User: What surface does this 67-residue minibinder cover on its target, a gamma-glutamylcyclotransferase family protein from Thermodesulfobacteriales?

Target: MPILFVYGTLRRGQPLHGLLRGASLMGEGWVEGFALYDLGDYPAARPWEKGRIWGELYAVPEELLPLLDQVEDEYRRETVLVECSSGAKIPAQMYVYRDPLPESQRLLSERWERSSSS

Starting binder: SLEEKIIRILEKALEAFREHPENKKLHETFFEGLIDGAYETGAMTPEVREALRARFKKHGVEKPLPQ

Predicted complex (target, then binder):
């Protein structure tokens, strides 16, 4: 069963989390060497050696991946190494934005939030 | 808007369903999950939710409740 690392709208409490109905939450962790970028209503991950991003890990039915790939056509799904909060390091798949993004859109935070927290 | 993105996602998924009708249960879970999740998080109005449910019911994506 493939493992998917999600950092944006697919996370718990986010608008697209329902796409992962049928998947199993495994935990959370970080991916080194990436930064988040602001696309307005949703984020994008791109390589940036100084950064890291936080997200959640899901065991995903492999039949679901083609549907997610069609939805995320601006992204390519890549294998990354996730440093879990448990201390384990596991390979997982992550959606990486296909095109370069301007530095002005790079977020300082390793965690994306659609709305401000209070 | 995120609501417009969700509508585009559902339209693409409906095309995928037409190409692979053998995956009907997976697609039903996908459509219901997305619509319910977007509504619960406030990303979708009740009016749009009902319109989308009606639209995808015509394509056999949503099952009627048992009598």
């Amino acid at each position: 069963m493939p493992i998917l690392f999600v950092y944006g709208t697919l996370r718990r409490g986010q608008p697209l989390h329902g796409l992962l109905r049928g998947a199993s939450l495994m935990g959370e962790g970080w991916v080194e060497g990436f930064a988040l970028y602001d696309l307005g209503d949703y984020p994008a991950a791109r390589p940036w050696e100084k950064g890291r991003i936080w997200g959640e890990l899901y065991a995903v039915p492999e039949e679901l991946l083609p549907l997610l790939d069609q939805v995320e056509d601006e992204y390519r799904r890549e294998t990354v190494l996730v440093e879990c909060s448990s201390g384990a390091k596991i390979p997982a798949q992550m959606y990486v934005y296909r095109d370069p993004l301007p530095e002005s859109q790079r977020l300082l935070s390793e965690r994306w939030e659609r709305s401000s927290s209070s | 808007s995120l609501e417009e993105k969700i509508i585009r996602i559902l339209e693409k998924a409906l095309e995928a369903f037409r190409e692979h009708p053998e995956n009907k249960k997976l697609h039903e879970t996908f459509f219901e999950g997305l619509i319910d999740g977007a509504y619960e998080t406030g990303a979708m109005t009740p009016e749009v939710r009902e319109a989308l449910r009606a639209r995808f019911k015509k394509h056999g994506v949503e099952k009627p409740l048992p009598q």

Reply: Its first two helices cover a hydrophobic patch formed by target P15, L16, L19, L64, L67 and V71, bordered by R21, D41, Y42, E63, E72 and D73. All structures and binding changes here are computed, with none measured in the lab. Each variant is compared with its parent, the best design so far.

User: Binder K5, in helix 1, rests on target Y42, while A38, in helix 2, grazes target P15. Is K5N with A38L a predicted improvement or regression?

Reply: A large improvement, and both mutations carry forward. N5 still meets target Y42, and L38 lightly touches target P15 and L16. Leucine may add useful hydrophobic bulk, but this pair alone cannot assign credit.

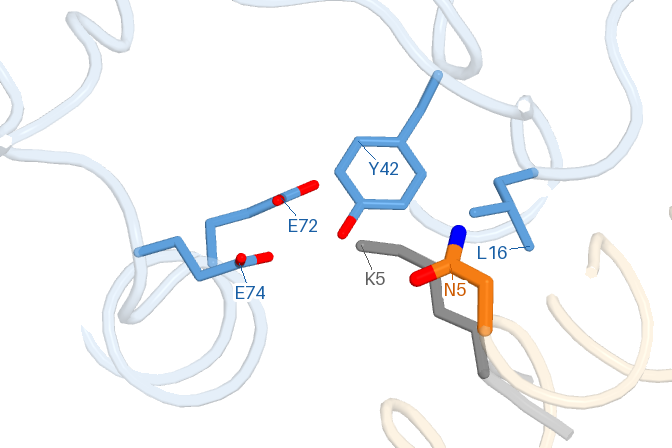
K5N beside target L16, Y42, E72 and E74, with the old side chain gray, the new one orange and target residues blue. Each close-up shows one of several predicted models, with close polar atoms joined by dashes; the text counts only contacts that most of the models share.

User: Binder K63 sits in a loop without lasting target contact. Does K63M enhance predicted binding?

Reply: Yes, and it joins the parent. Methionine makes no lasting contact either, so the interface doesn't explain the gain.

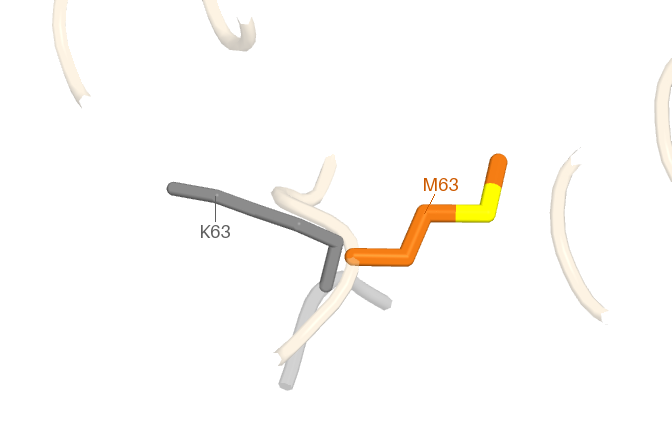
K63M, with no target residue close enough to draw.

User: Binder A16 grazes target L67 and Q70, and binder H27 lies against that leucine. How does A16L with H27I rate for affinity?

Reply: Strongly negative, by prediction. Binder L16 gains packing against target Q70, but I27 hardly reaches target L67. Crowding at 16 or lost support at 27 could be responsible.

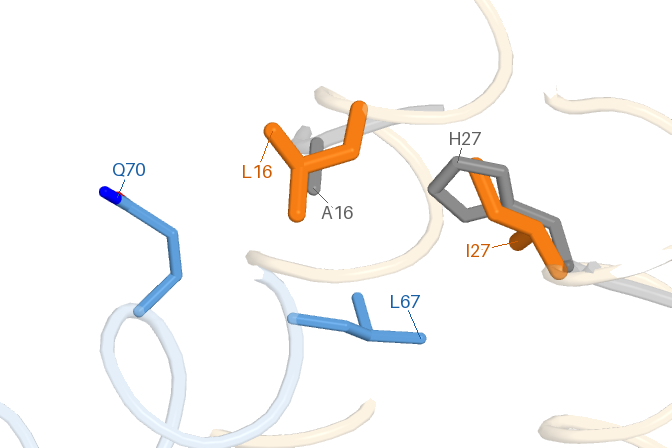
A16L and H27I beside target L67 and Q70.

User: Binder I9 contacts target V71, and T29 contacts target R21. If built, would I9M with T29E beat the parent?

Reply: Probably not; it is expected to fall far short. M9 reaches target L16 and V71, while E29 only brushes target R21. The opposite charges yield no salt bridge, though either mutation could cause the loss.

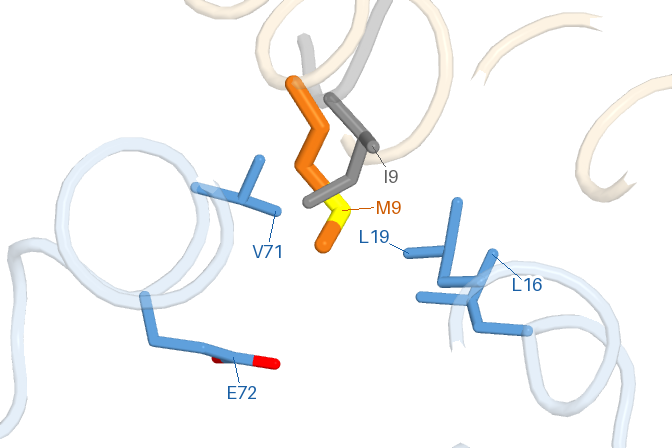
I9M among target L16, L19, V71 and E72.

User: In helix 2, L26 touches target E63 and L64, and F30 nestles among target L19, L64, L67 and V71. What follows from L26K with F30H?

Reply: Predicted binding becomes much weaker. K26 retains only target E63. H30 hydrogen-bonds to the target backbone at L19 and R21 but no longer reaches V71. Both mutations put polar groups by a greasy surface, probably at a cost the new bonds cannot repay.

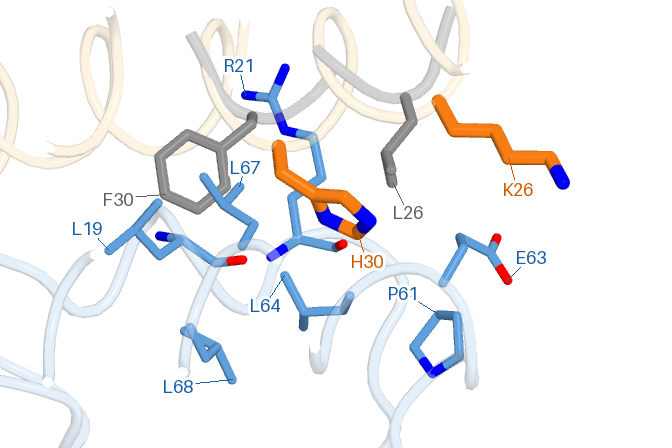
F30H and L26K near target L19, R21, E63, L64 and L67.

User: Binder G33, in helix 2, skims target G18, L19 and R21. Is G33A an improvement or a regression?

Reply: A large predicted regression. A33 presses against target R21. Since only a methyl group is added, the helix may lie too close to the target here to accommodate a side chain.

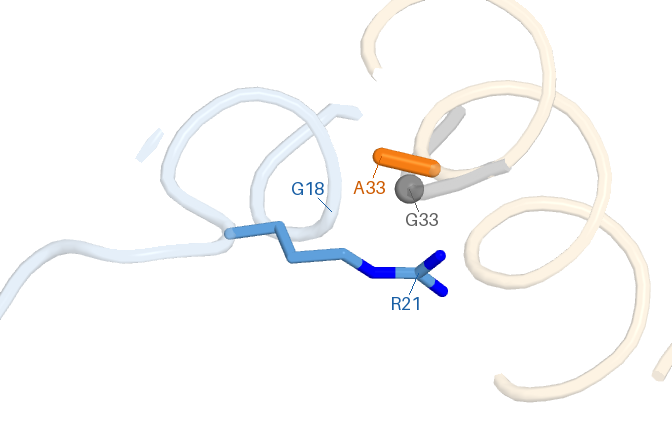
G33A beside target G18 and R21.

User: Binder E15 just reaches target Q70. Does E15R enhance binding?

Reply: No, predicted binding is essentially unaltered, so the parent stays. R15 finds no stable partner, suggesting a peripheral position where charge matters little.

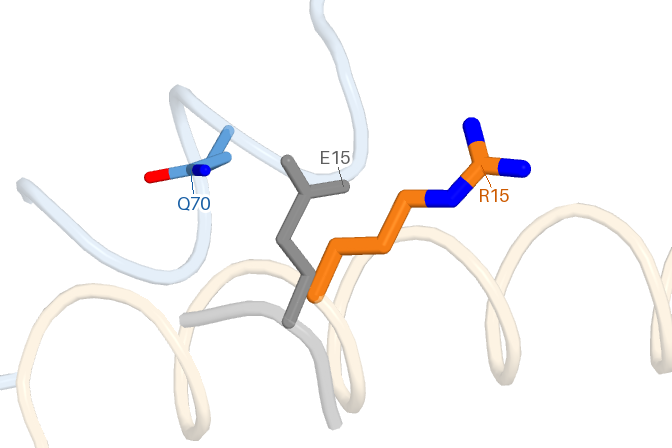
E15R near target Q70.

User: Binder L34 leans on target L19. Is L34F positive, negative or null for predicted affinity?

Reply: Null, most likely, and it isn't kept. F34 touches target L16 as well as L19. The site apparently accepts a larger hydrophobic group without rewarding it.

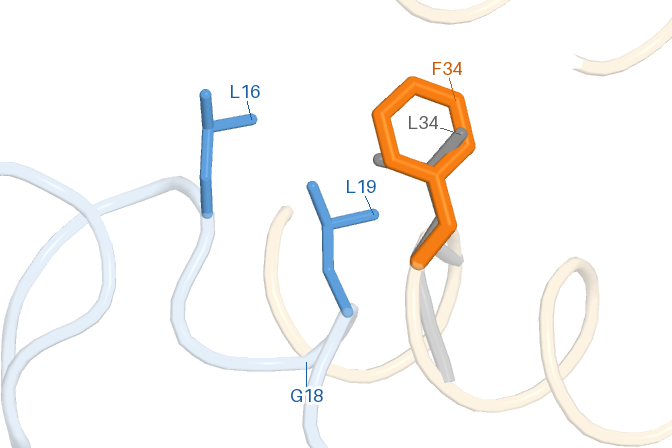
L34F beside target L16, G18 and L19.

User: Binder L2 rests on target P15. Would L2F outdo the parent?

Reply: Probably not; they are predicted to be even, so leucine stays. F2 adds target R114 and a backbone hydrogen bond to target D41, while binder S1 loses its own bond to D41. These changes may cancel.

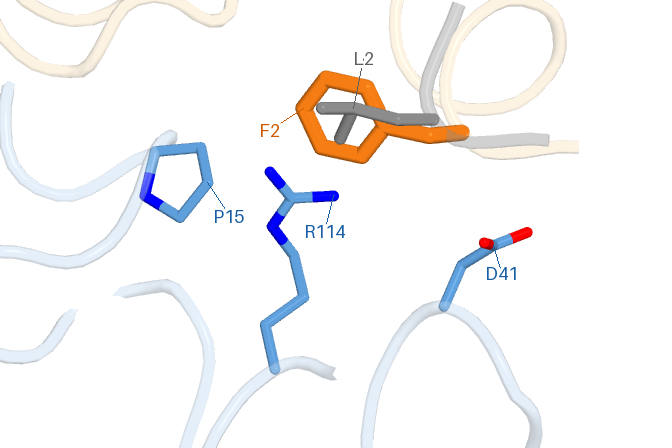
L2F near target P15, D41 and R114.

User: Binder A13 lightly touches target L67 and V71, and H27 sits against target L67. What does A13M with H27Q do?

Reply: Modelled binding weakens sharply. M13 reaches target L19, and Q27 keeps the contact with target L67. The contacts don't explain the drop, though methionine might crowd the interface.

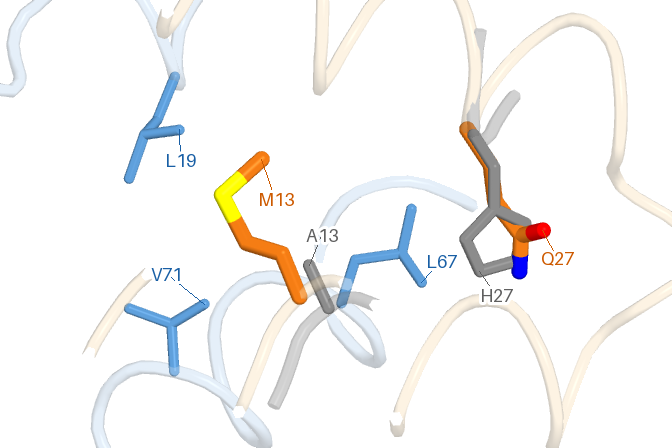
A13M and H27Q near target L19, L67 and V71.

User: Binder N5 lies against target Y42. Is the reversion N5K a step forward or back?

Reply: A predicted step forward, making this the new parent. K5 keeps target Y42, adds target L16 and forms a salt bridge with target E72. Lysine seems suited to this boundary, its long stem covering hydrophobic surface while its tip meets an acid.

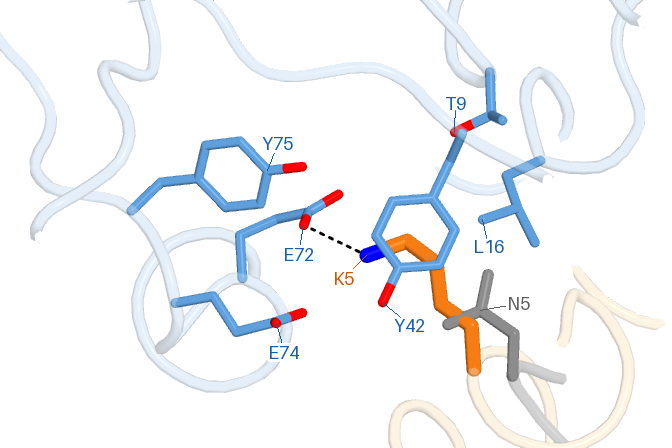
N5K among target L16, Y42, E72 and E74.

User: Binder L38 only brushes target P15 and L16. Does the reversion L38A enhance binding?

Reply: No, it greatly reduces predicted binding. A38 makes a backbone hydrogen bond with target P15, but binder K5 loses target L16, and I9 loses target L16 and L19. Leucine may therefore work indirectly, holding helix 1 in position. Together, the reversions point to A38L as the source of the first variant's gain.

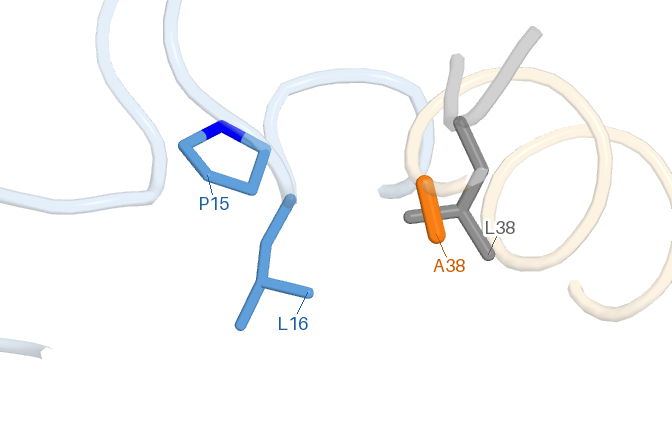
L38A beside target P15 and L16.

User: Binder A13 grazes target L67 and V71, and E32 forms a salt bridge with target R21. How does A13Y with E32D rate?

Reply: Strongly negative for predicted affinity. Y13 contacts target L67 and V71 and hydrogen-bonds to the L67 backbone, yet binder K5, I9 and K12 each lose packing. D32 loses the salt bridge. Tyrosine may displace helix 1 and aspartate may be too short, but their effects aren't separated.

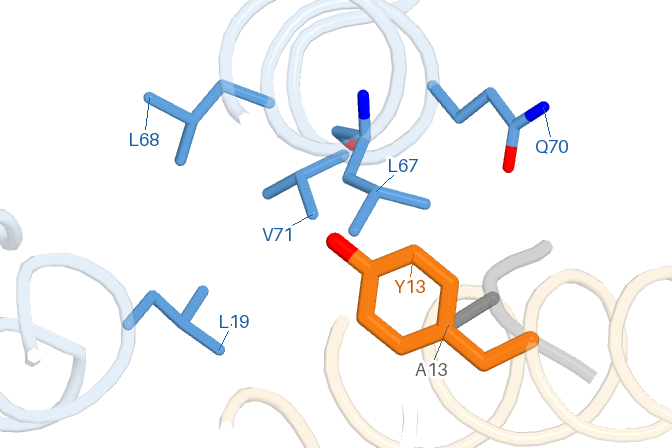
A13Y among target L19, L67, Q70 and V71.

User: Binder T29 lies against target R21. Would T29W beat the parent?

Reply: Probably not; it is expected to fall short. W29 touches target R21 and G22, while binder L26 loses target L64. The bulky ring may nudge helix 2 out of place.

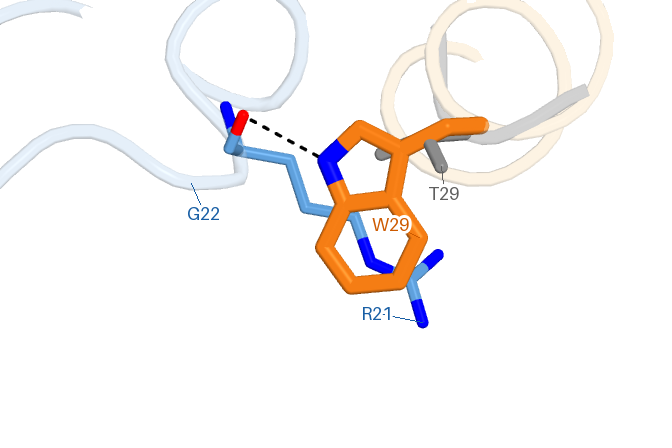
T29W beside target R21 and G22.

User: Binder F30 contacts target L19, L64, L67 and V71, and L38 skims target P15 and L16. What consequence does F30Q with L38M have?

Reply: Computed binding becomes much weaker. Q30 hydrogen-bonds to the target backbone at L19 and R21 but loses V71, and M38 has no persistent target contact. The resemblance to F30H suggests that position 30 prefers a hydrophobic ring, although neither mutation appears alone.

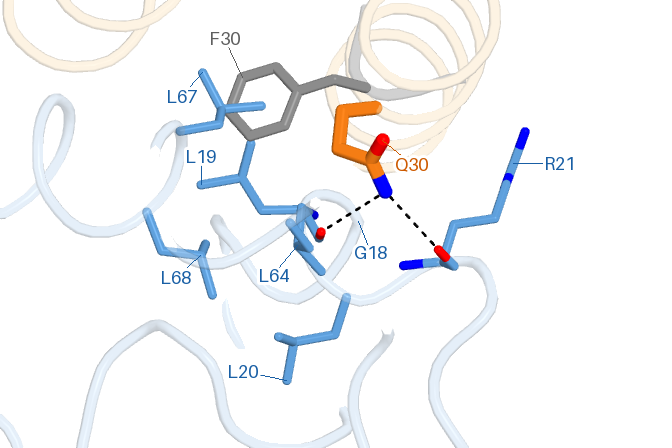
F30Q among target L19, R21, L64 and L67.

User: Binder A13 just touches target L67 and V71. Is A13G an improvement or a regression?

Reply: Neither; it is predicted to perform on par, and alanine stays. G13 keeps both light contacts, though binder F30 loses target L64. The methyl group seems dispensable.

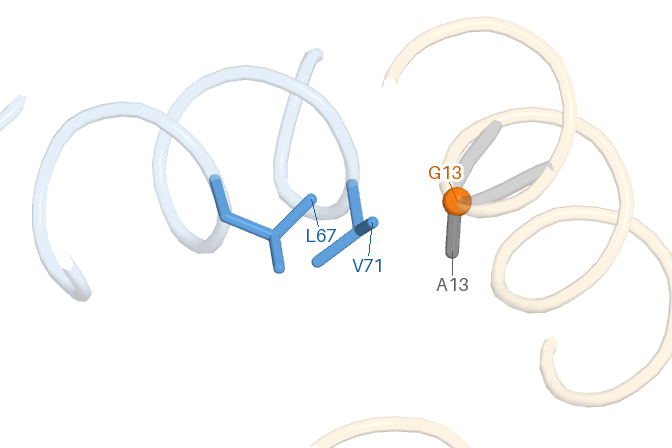
A13G beside target L67 and V71.

User: Which design comes out best, and what does this target want from a binder?

Reply: The best carries A38L and K63M, with K5 restored, and is predicted to bind far better than the start.

Final binder: SLEEKIIRILEKALEAFREHPENKKLHETFFEGLIDGLYETGAMTPEVREALRARFKKHGVEMPLPQ

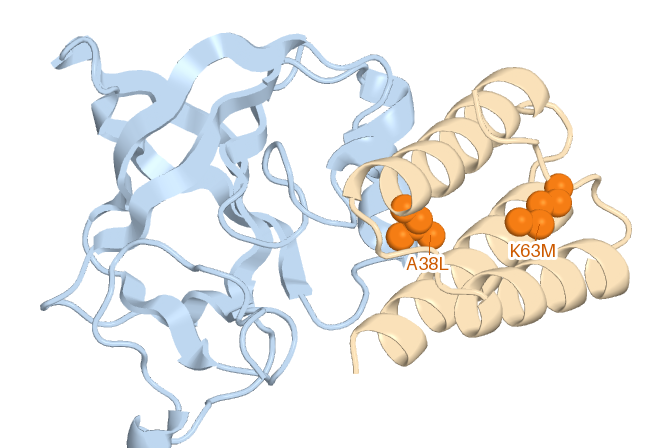
The final complex, with the target pale blue, the binder pale orange, and A38L and K63M as orange spheres.

The predictions favor a hydrophobic center, with binder I9, L26, F30 and L34 covering the target's leucines and V71. Around it, they favor lysine at binder position 5, facing target E72. The best model also pairs binder R8 and K12 with target D73, and binder E32 and D36 with target R21.

Single mutations support glycine at binder position 33, leucine at 38, threonine over tryptophan at 29 and, for unclear reasons, methionine at 63. Positions 2 and 34 accept leucine or phenylalanine.

Paired mutations argue more tentatively against polar residues at 26 and 30, bulk at 13 and 16, replacing H27, and shortening E32. Extra contacts alone are a poor guide here, as several variants gain them while predicted binding stalls or falls.